Client: Which surface does this 80-residue minibinder cover? The target is the lysozyme inhibitor LprI-like N-terminal domain-containing protein from Methyloceanibacter superfactus.

Target sequence: MGQRPDEQLRALVRAQKAWIAYRDENCTFEDELAFGGTSIGGNYSACLCALSHERVEDFARIRQHLLFGN

Starting binder: SMSAKSIFDAIMEIFEEVKKGSGEKVVEKLKKMSPENAAKVIAFALMNFERPDDYPPKEVVKALKKFAKERGLDVKAVFD

The predicted pose of the binder on its target:
């Protein structure tokens, strides 16, 4: 029924590790397509920051829908 | 009540201050947690934010690391 706090945290950590791997590979992929793997103007770094900002917003939505308002 | 608050809620409370770029307010909220919970929250935050250069502001990441160091919290192996 409800998950225990430790199992909730372990599941979150597993999901986040997978997401971080995606973030890093996606930004490598976008940089390779656009610039042949050279980060001109900081494009790779900007991609990491943009995706990380978006993920924080995802967690805010999850919190509202799953923990308080389902 | 105590049962209404989860570790996910604690992480999100810290993330709100991370978004604002306030290392001072991040520290204020960490002080209200048990050392065990603070270590988990910091470890999770660093997993996400240690690598990006421009988000969040670096003073936030430094505040997280300083808090853990000052209190002897092990935040590198928490989720291994």
């Amino acid at each position: 029924m409800g998950q225990r706090p430790d199992e909730q945290l372990r599941a979150l950590v597993r999901a986040q590790k997978a997401w971080i791997a995606y973030r890093d590979e996606n930004c490598t992929f976008e940089d390779e397509l656009a610039f042949g793997g050279t980060s001109i103007g900081g494009n790779y770094s900007a991609c990491l920051c943009a995706l990380s900002h978006e993920r924080v917003e995802d967690f805010a939505r999850i919190r509202q829908h799953l923990l308080f308002g389902n | 009540s105590m049962s209404a608050k989860s570790i996910f809620d604690a992480i999100m409370e810290i993330f709100e201050e991370v978004k604002k770029g306030s290392g001072e307010k991040v520290v204020e909220k960490l002080k209200k947690m048990s050392p065990e919970n603070a270590a988990k929250v910091i470890a999770f935050a660093l997993m996400n934010f240690e690598r990006p250069d421009d988000y969040p502001p670096k003073e936030v990441v430094k505040a997280l690391k300083k808090f853990a160091k000052e209190r002897g919290l092990d935040v590198k192996a928490v989720f291994d």

Consultant: It covers a helical face, with the target's Leu9, Leu12, Val13 and Phe59 on one side, Cys49 and Val56 further along, and polar Gln16, Arg23 and Arg63 around them. The binder meets it with its first and third helices and its loops. Every structure and shift in binding here is computed, with no measurement to confirm it. Each round changes the binder and is compared with the parent sequence, the best design so far.

Client: Is Ile11→Leu a neutral change for binding?

Consultant: Yes, it is predicted to be neutral, and is not kept. In the first helix, isoleucine only grazes the target's Leu9 and Leu12, and leucine grazes Leu12. Such light contact probably leaves little to gain from a different hydrophobic shape.

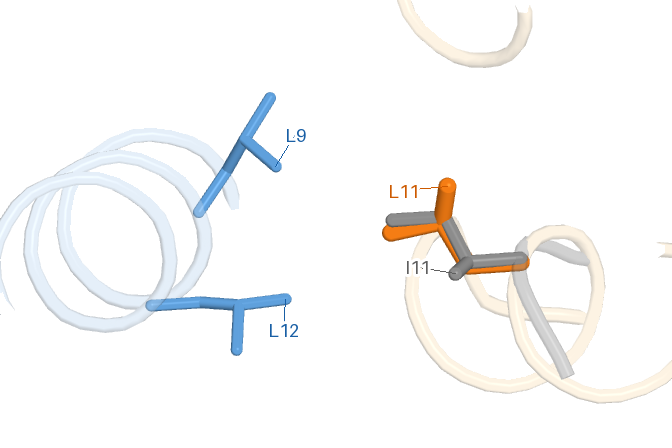
Ile11→Leu near the target's Leu9 and Leu12, with the old side chain gray, the new one orange and target residues blue. Dashes in these pictures mark polar contacts in a single prediction; the text goes by what most predictions agree on, which may be fewer bonds.

Client: With Phe44→Tyr and Phe79→Tyr, would the binder hold on more firmly?

Consultant: No, far less firmly in the prediction. Phe44, in the third helix, lies against the target's Leu12, Val13, Gln16 and Phe59, while loop residue Phe79 covers Leu9 and Val13 and forms a backbone hydrogen bond with Lys17. Hydroxyls may be costly on such greasy ground, but the variant has no reliable modelled placement. The parent stays.

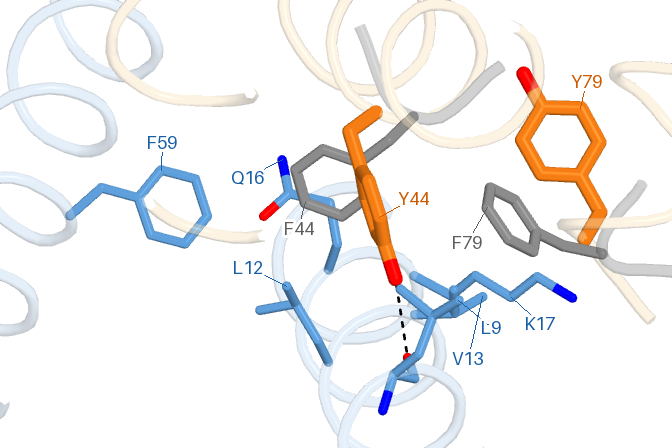
Phe44→Tyr and Phe79→Tyr with the target's Leu9, Leu12, Val13, Lys17 and Phe59.

Client: Is Arg51→Met with Pro52→Phe better, worse or the same as the parent sequence?

Consultant: Worse, by prediction, so both are dropped. In the loop, Arg51 forms a salt bridge with the target's Asp24 and a hydrogen bond with its Tyr44, and Pro52 rests on Cys49. Methionine cannot replace those polar bonds, although the new arrangement is too uncertain to confirm a cause.

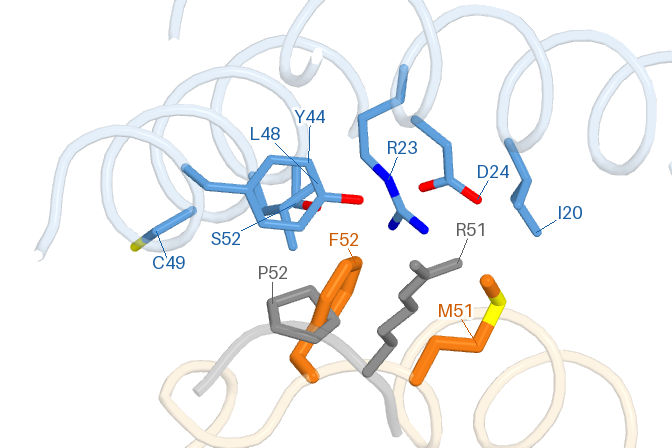
Arg51→Met and Pro52→Phe with the target's Asp24, Tyr44 and Cys49.

Client: If the parent acquires Pro52→Phe and Asp53→Asn, which way would binding move?

Consultant: Downward, most likely, and neither is kept. Phenylalanine meets the target's Leu48 and Ser52 instead of Cys49, and asparagine loses aspartate's faint contact with Ser45 and Cys49. The binder's Arg51 also loses its hydrogen bond. Both variants with Phe52 fall behind, hinting that the ring disturbs this loop.

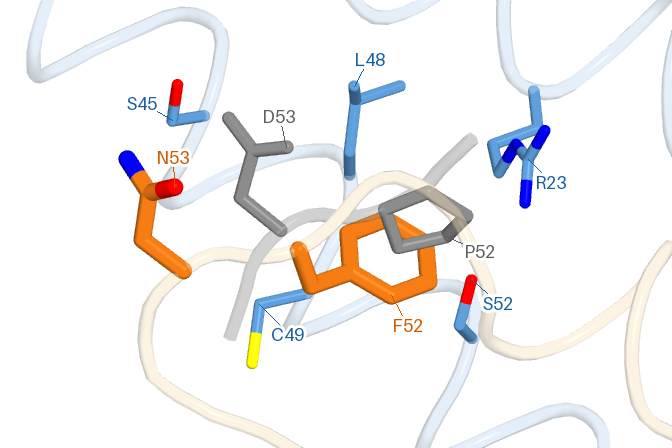
Pro52→Phe and Asp53→Asn with the target's Ser45, Leu48, Cys49 and Ser52.

Client: Is Asp53→Pro neutral?

Consultant: No, it is predicted to be beneficial, and joins the parent sequence. Where aspartate only brushes the target's Ser45 and Cys49, proline sits against them. Its uncharged ring probably suits that surface and may stiffen the loop.

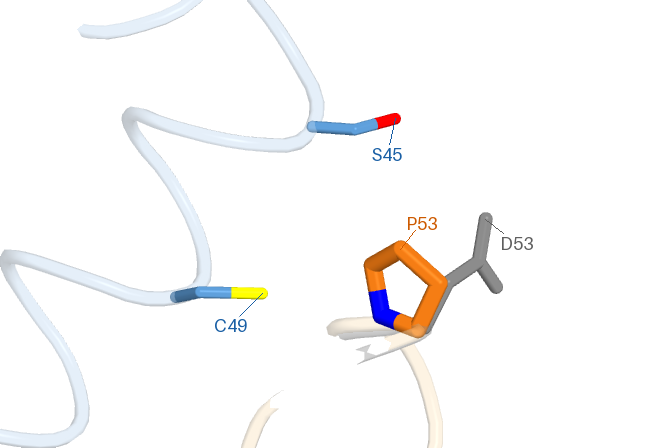
Asp53→Pro beside the target's Ser45 and Cys49.

Client: Would Asp9→Ser with Met12→Val give a firmer hold?

Consultant: No, the expected hold is about as firm as before, so the parent stands. In the first helix, serine gives up aspartate's salt bridge to the target's Arg63. Valine keeps methionine's contacts with Phe59 and Arg63 but misses Ala60. Either these losses matter little or the changes offset each other.

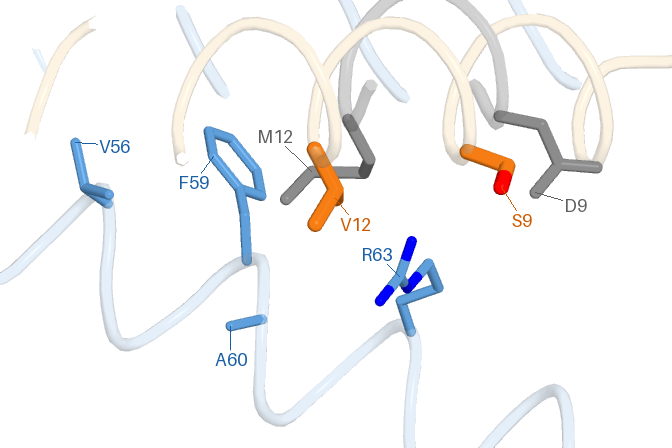
Met12→Val and Asp9→Ser with the target's Phe59, Ala60 and Arg63.

Client: Is Ile7→Val with Phe44→Tyr better, worse or the same?

Consultant: Far worse, as modelled, and both are discarded. Valine, in the first helix, still touches the target's Leu9. Tyrosine keeps phenylalanine's partners and adds a hydrogen bond to Gln16, while the binder's Asn48 stops packing against Gln16. The contacts hardly explain such a drop. Tyr44 is the suspect, having now appeared in two large setbacks, though never alone.

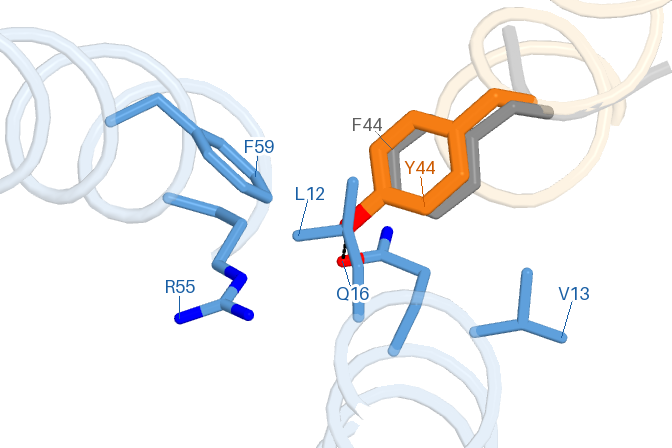
Phe44→Tyr among the target's Leu12, Val13, Gln16 and Phe59.

Client: Suppose the parent acquires Tyr55→Pro. Where would binding go?

Consultant: Downward, the prediction says, so tyrosine stays. Its ring reaches from the loop across the target's Cys49, Ser52, His53 and Val56, whereas proline finds no lasting contact. The binder shifts, and its Lys19 loses Val56 and the salt bridge to Glu57. The ring appears to anchor this end.

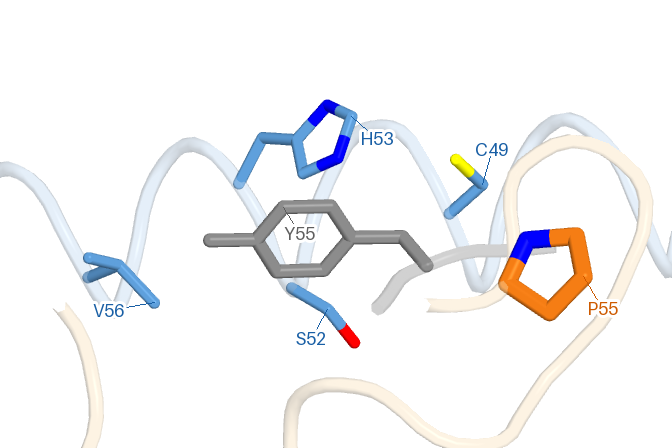
Tyr55→Pro with the target's Cys49, Ser52, His53 and Val56.

Client: Are Glu13→Asp and Asn48→Ser neutral together?

Consultant: No, the pair is computed to be beneficial, and both carry forward. In the first helix, aspartate forms a salt bridge with the target's Arg63 that glutamate lacks. In the third, serine packs less against Gln16 but preserves the hydrogen bonds to Gln16 and Arg23. The binder's Glu16 also pairs with Arg63, and its Phe49 reaches the target's Ser52. Shorter side chains may allow a closer fit, but the credit cannot be divided.

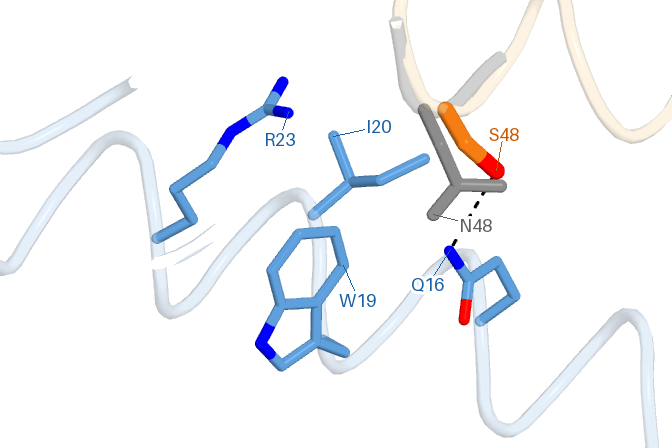
Asn48→Ser beside the target's Gln16, Trp19, Ile20 and Arg23.

Client: Would the binder grip more firmly with Ser3→Phe and Lys5→Tyr?

Consultant: No, predicted binding is about as before, and neither is adopted. Near the binder's N-terminus, the old residues only skim the target's Pro5 and Gln8, and neither new ring settles on the target. Extra hydrophobic area seems to offer little without a partner.

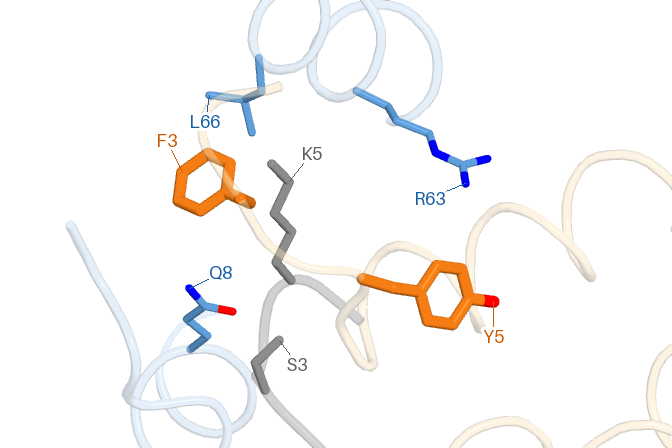
Ser3→Phe and Lys5→Tyr with the target's Gln8, Arg63 and Leu66, the old binder overlaid on the new pose.

Client: How does Phe8→Leu with Tyr55→Trp compare with the parent sequence?

Consultant: Worse in the prediction, so the parent remains. Phe8, in the first helix, spans the target's Phe59, Ile62, Arg63 and Leu66, while leucine reaches just Leu12 and Phe59. Tryptophan keeps tyrosine's partners, but the binder's Pro53 leaves Cys49. Reduced coverage or a crowded loop could be responsible.

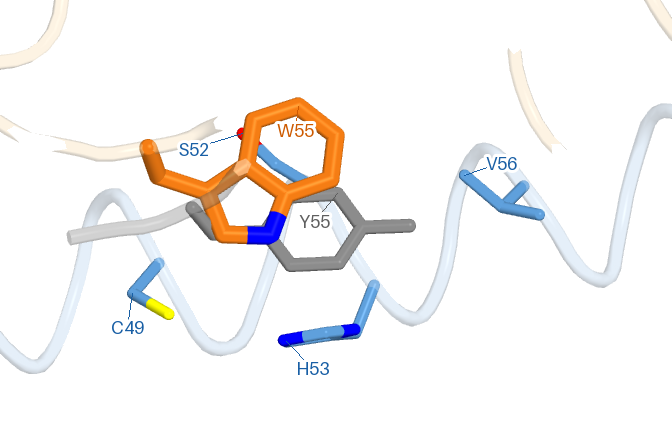
Tyr55→Trp against the target's Cys49, Ser52, His53 and Val56.

Client: If Ala4→Leu and Tyr55→Ala go in, which way would binding move?

Consultant: Probably downward, and both are left out. Leucine, early in the first helix, touches the target's Gln8 just as alanine does. Ala55 meets only Leu48, abandoning the patch from Cys49 to Val56, and the binder's Phe49 loses Val56 too. That echoes the proline result and points to the missing ring.

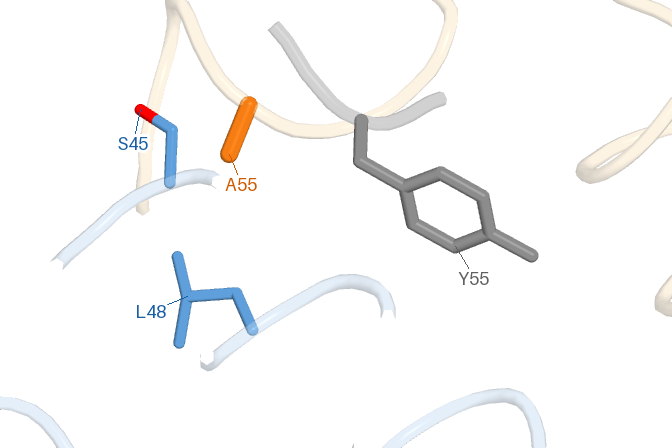
Tyr55→Ala with the target's Ser45 and Leu48, the old binder overlaid on the new pose.

Client: Is Met47→Ile with Phe79→Tyr neutral?

Consultant: No, it is predicted to be strongly detrimental and is dropped. From the third helix, methionine stretches along the target's Gln16, Lys17 and Ile20, but shorter, branched isoleucine retains only Ile20. Tyrosine keeps the backbone bond to Lys17 yet loses Val13. Both give up packing, so either could be the cause.

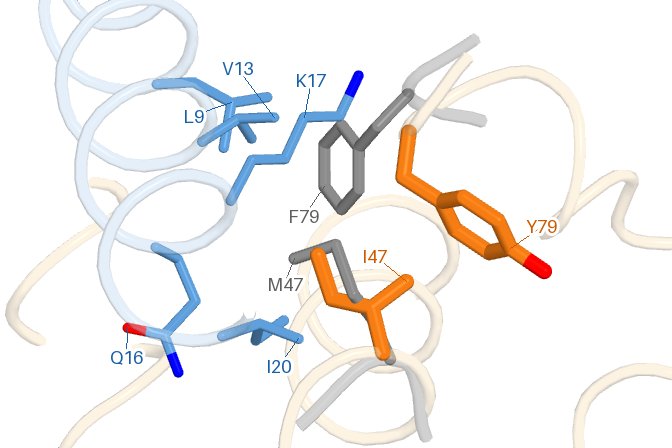
Met47→Ile and Phe79→Tyr with the target's Val13, Gln16, Lys17 and Ile20.

Client: Would Ala4→Ser make the hold firmer?

Consultant: No, it is expected to be about as firm, and alanine stays. Serine loses the contact with the target's Gln8, which apparently contributes little at this edge.

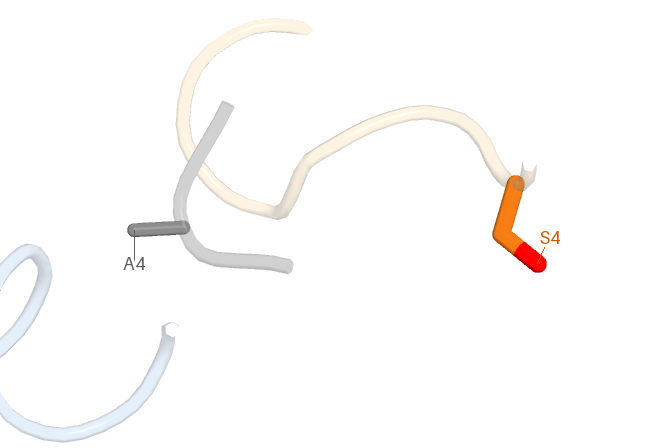
Ala4→Ser with the old binder overlaid on the new pose and no target residue near enough to draw.

Client: Is Met12→Val with Pro52→Val better, worse or the same?

Consultant: Better, according to the prediction, and both enter the parent sequence. Val12 keeps the target's Phe59 and Arg63, and Val52 keeps Leu48 and Cys49 while leaving Arg23. The binder's Asp9 gains a backbone hydrogen bond with Arg63, but Glu16 loses its salt bridge and Arg51 its hydrogen bond. These contacts don't explain the gain. Val12 was in an earlier neutral pair, which hints at Val52 without isolating it.

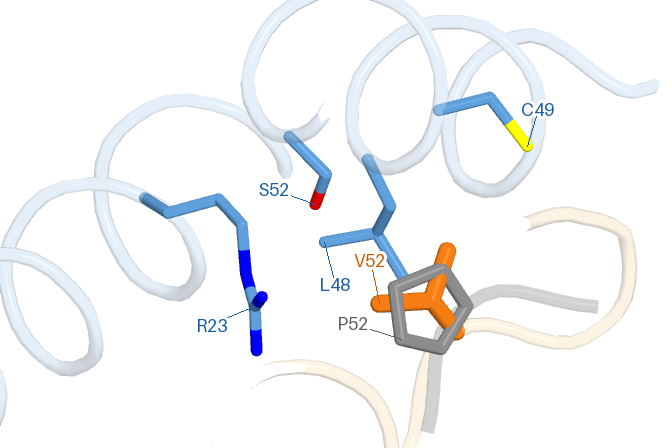
Pro52→Val with the target's Arg23, Leu48, Cys49 and Ser52.

Client: Where would binding go if the parent acquires Ile11→Glu?

Consultant: Probably nowhere, so isoleucine is retained. Glutamate gives up the contact with the target's Phe59 and just brushes Leu12. Tolerating both leucine and a charge suggests this position lies at the rim, partly in water.

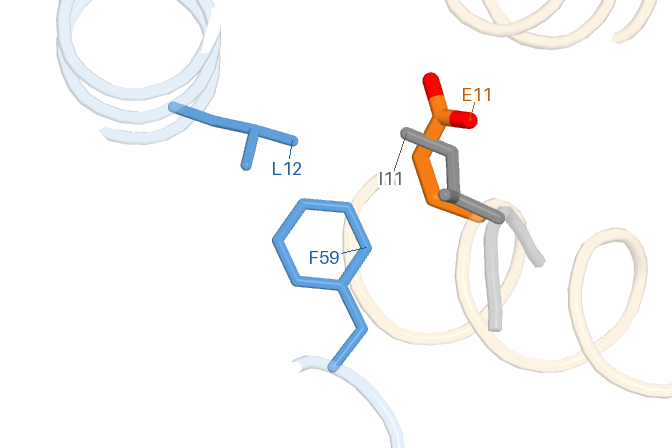
Ile11→Glu near the target's Leu12 and Phe59.

Client: Is Asp9→Ser with Pro57→Met neutral?

Consultant: Yes, neutral as computed, and neither is kept. Serine retains the backbone bond with the target's Arg63 and adds another hydrogen bond to it. In the loop, methionine reaches the target's Ser52 and His53, which proline does not, but the binder's Tyr55 loses Cys49 and Ser52. Gains and losses may cancel.

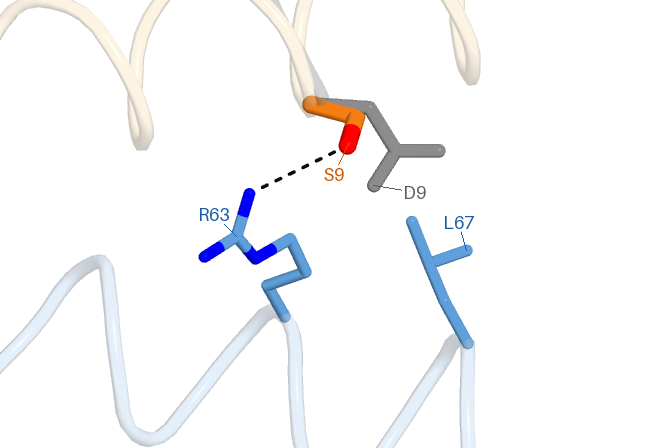
Asp9→Ser with the target's Arg63 and Leu67.

Client: Would Glu16→Gln with Pro57→Met hold the target more firmly?

Consultant: No, about as firmly in the prediction, so the parent stands. Glutamine, in the first helix, is marginal like glutamate, skimming the target's Val56, Glu57 and Ala60. Methionine again gains Ser52 and His53 as the binder's Tyr55 loses Cys49 and Ser52, suggesting that they compete for that patch.

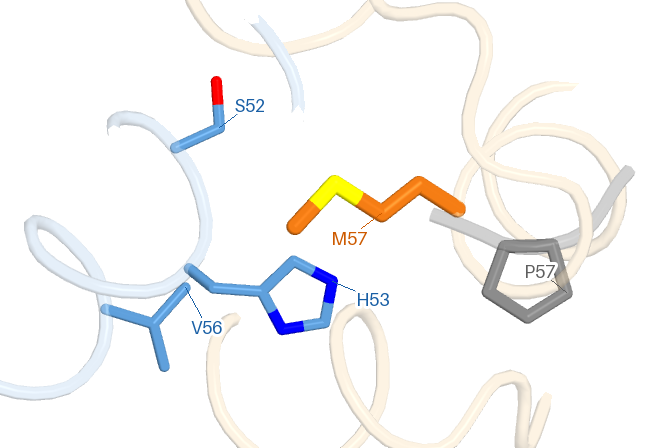
Pro57→Met beside the target's Ser52, His53 and Val56.

Client: Which design is best overall?

Consultant: The one carrying Met12→Val, Glu13→Asp, Asn48→Ser, Pro52→Val and Asp53→Pro. It is predicted to bind far better than the start, with a confidently modelled interface.

Its sequence: SMSAKSIFDAIVDIFEEVKKGSGEKVVEKLKKMSPENAAKVIAFALMSFERVPDYPPKEVVKALKKFAKERGLDVKAVFD

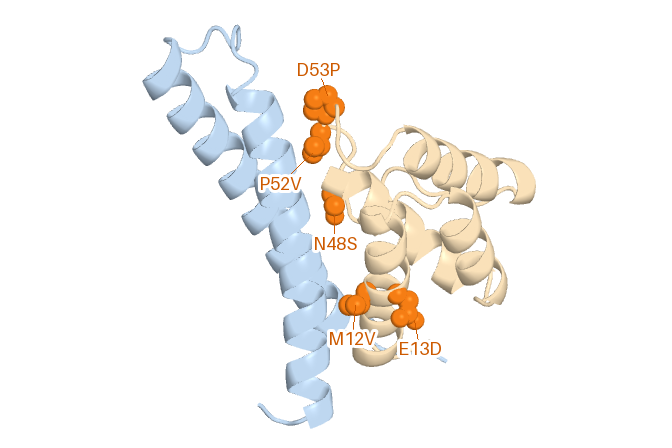
The final complex, with the target pale blue, the binder pale orange and side chains that differ from the start as orange spheres.

Client: What does this target want from a binder?

Consultant: The predictions favor broad hydrophobic coverage: Phe8 and Phe44 around the target's Leu12 and Phe59, Phe79 on Val13, and flexible Met47 along Gln16 to Ile20. The binder's Phe15 and Phe49, never varied, cover Val56, and its Tyr55 spans Cys49 to Val56. In the loop they favor compact Val52 and Pro53, although proline's own contacts do not persist in the final model. The favored design's polar partners include Asp13 for the target's Arg63, Lys19 for Glu57, and small Ser48 for Gln16 and Arg23.

Binder positions 3, 4, 5 and 11 look tolerant. The predictions argue against removing the ring at 55 and, less certainly because these changes only appear in pairs, against tyrosine at 44 or 79, phenylalanine at 52, and shorter side chains at 8 or 47.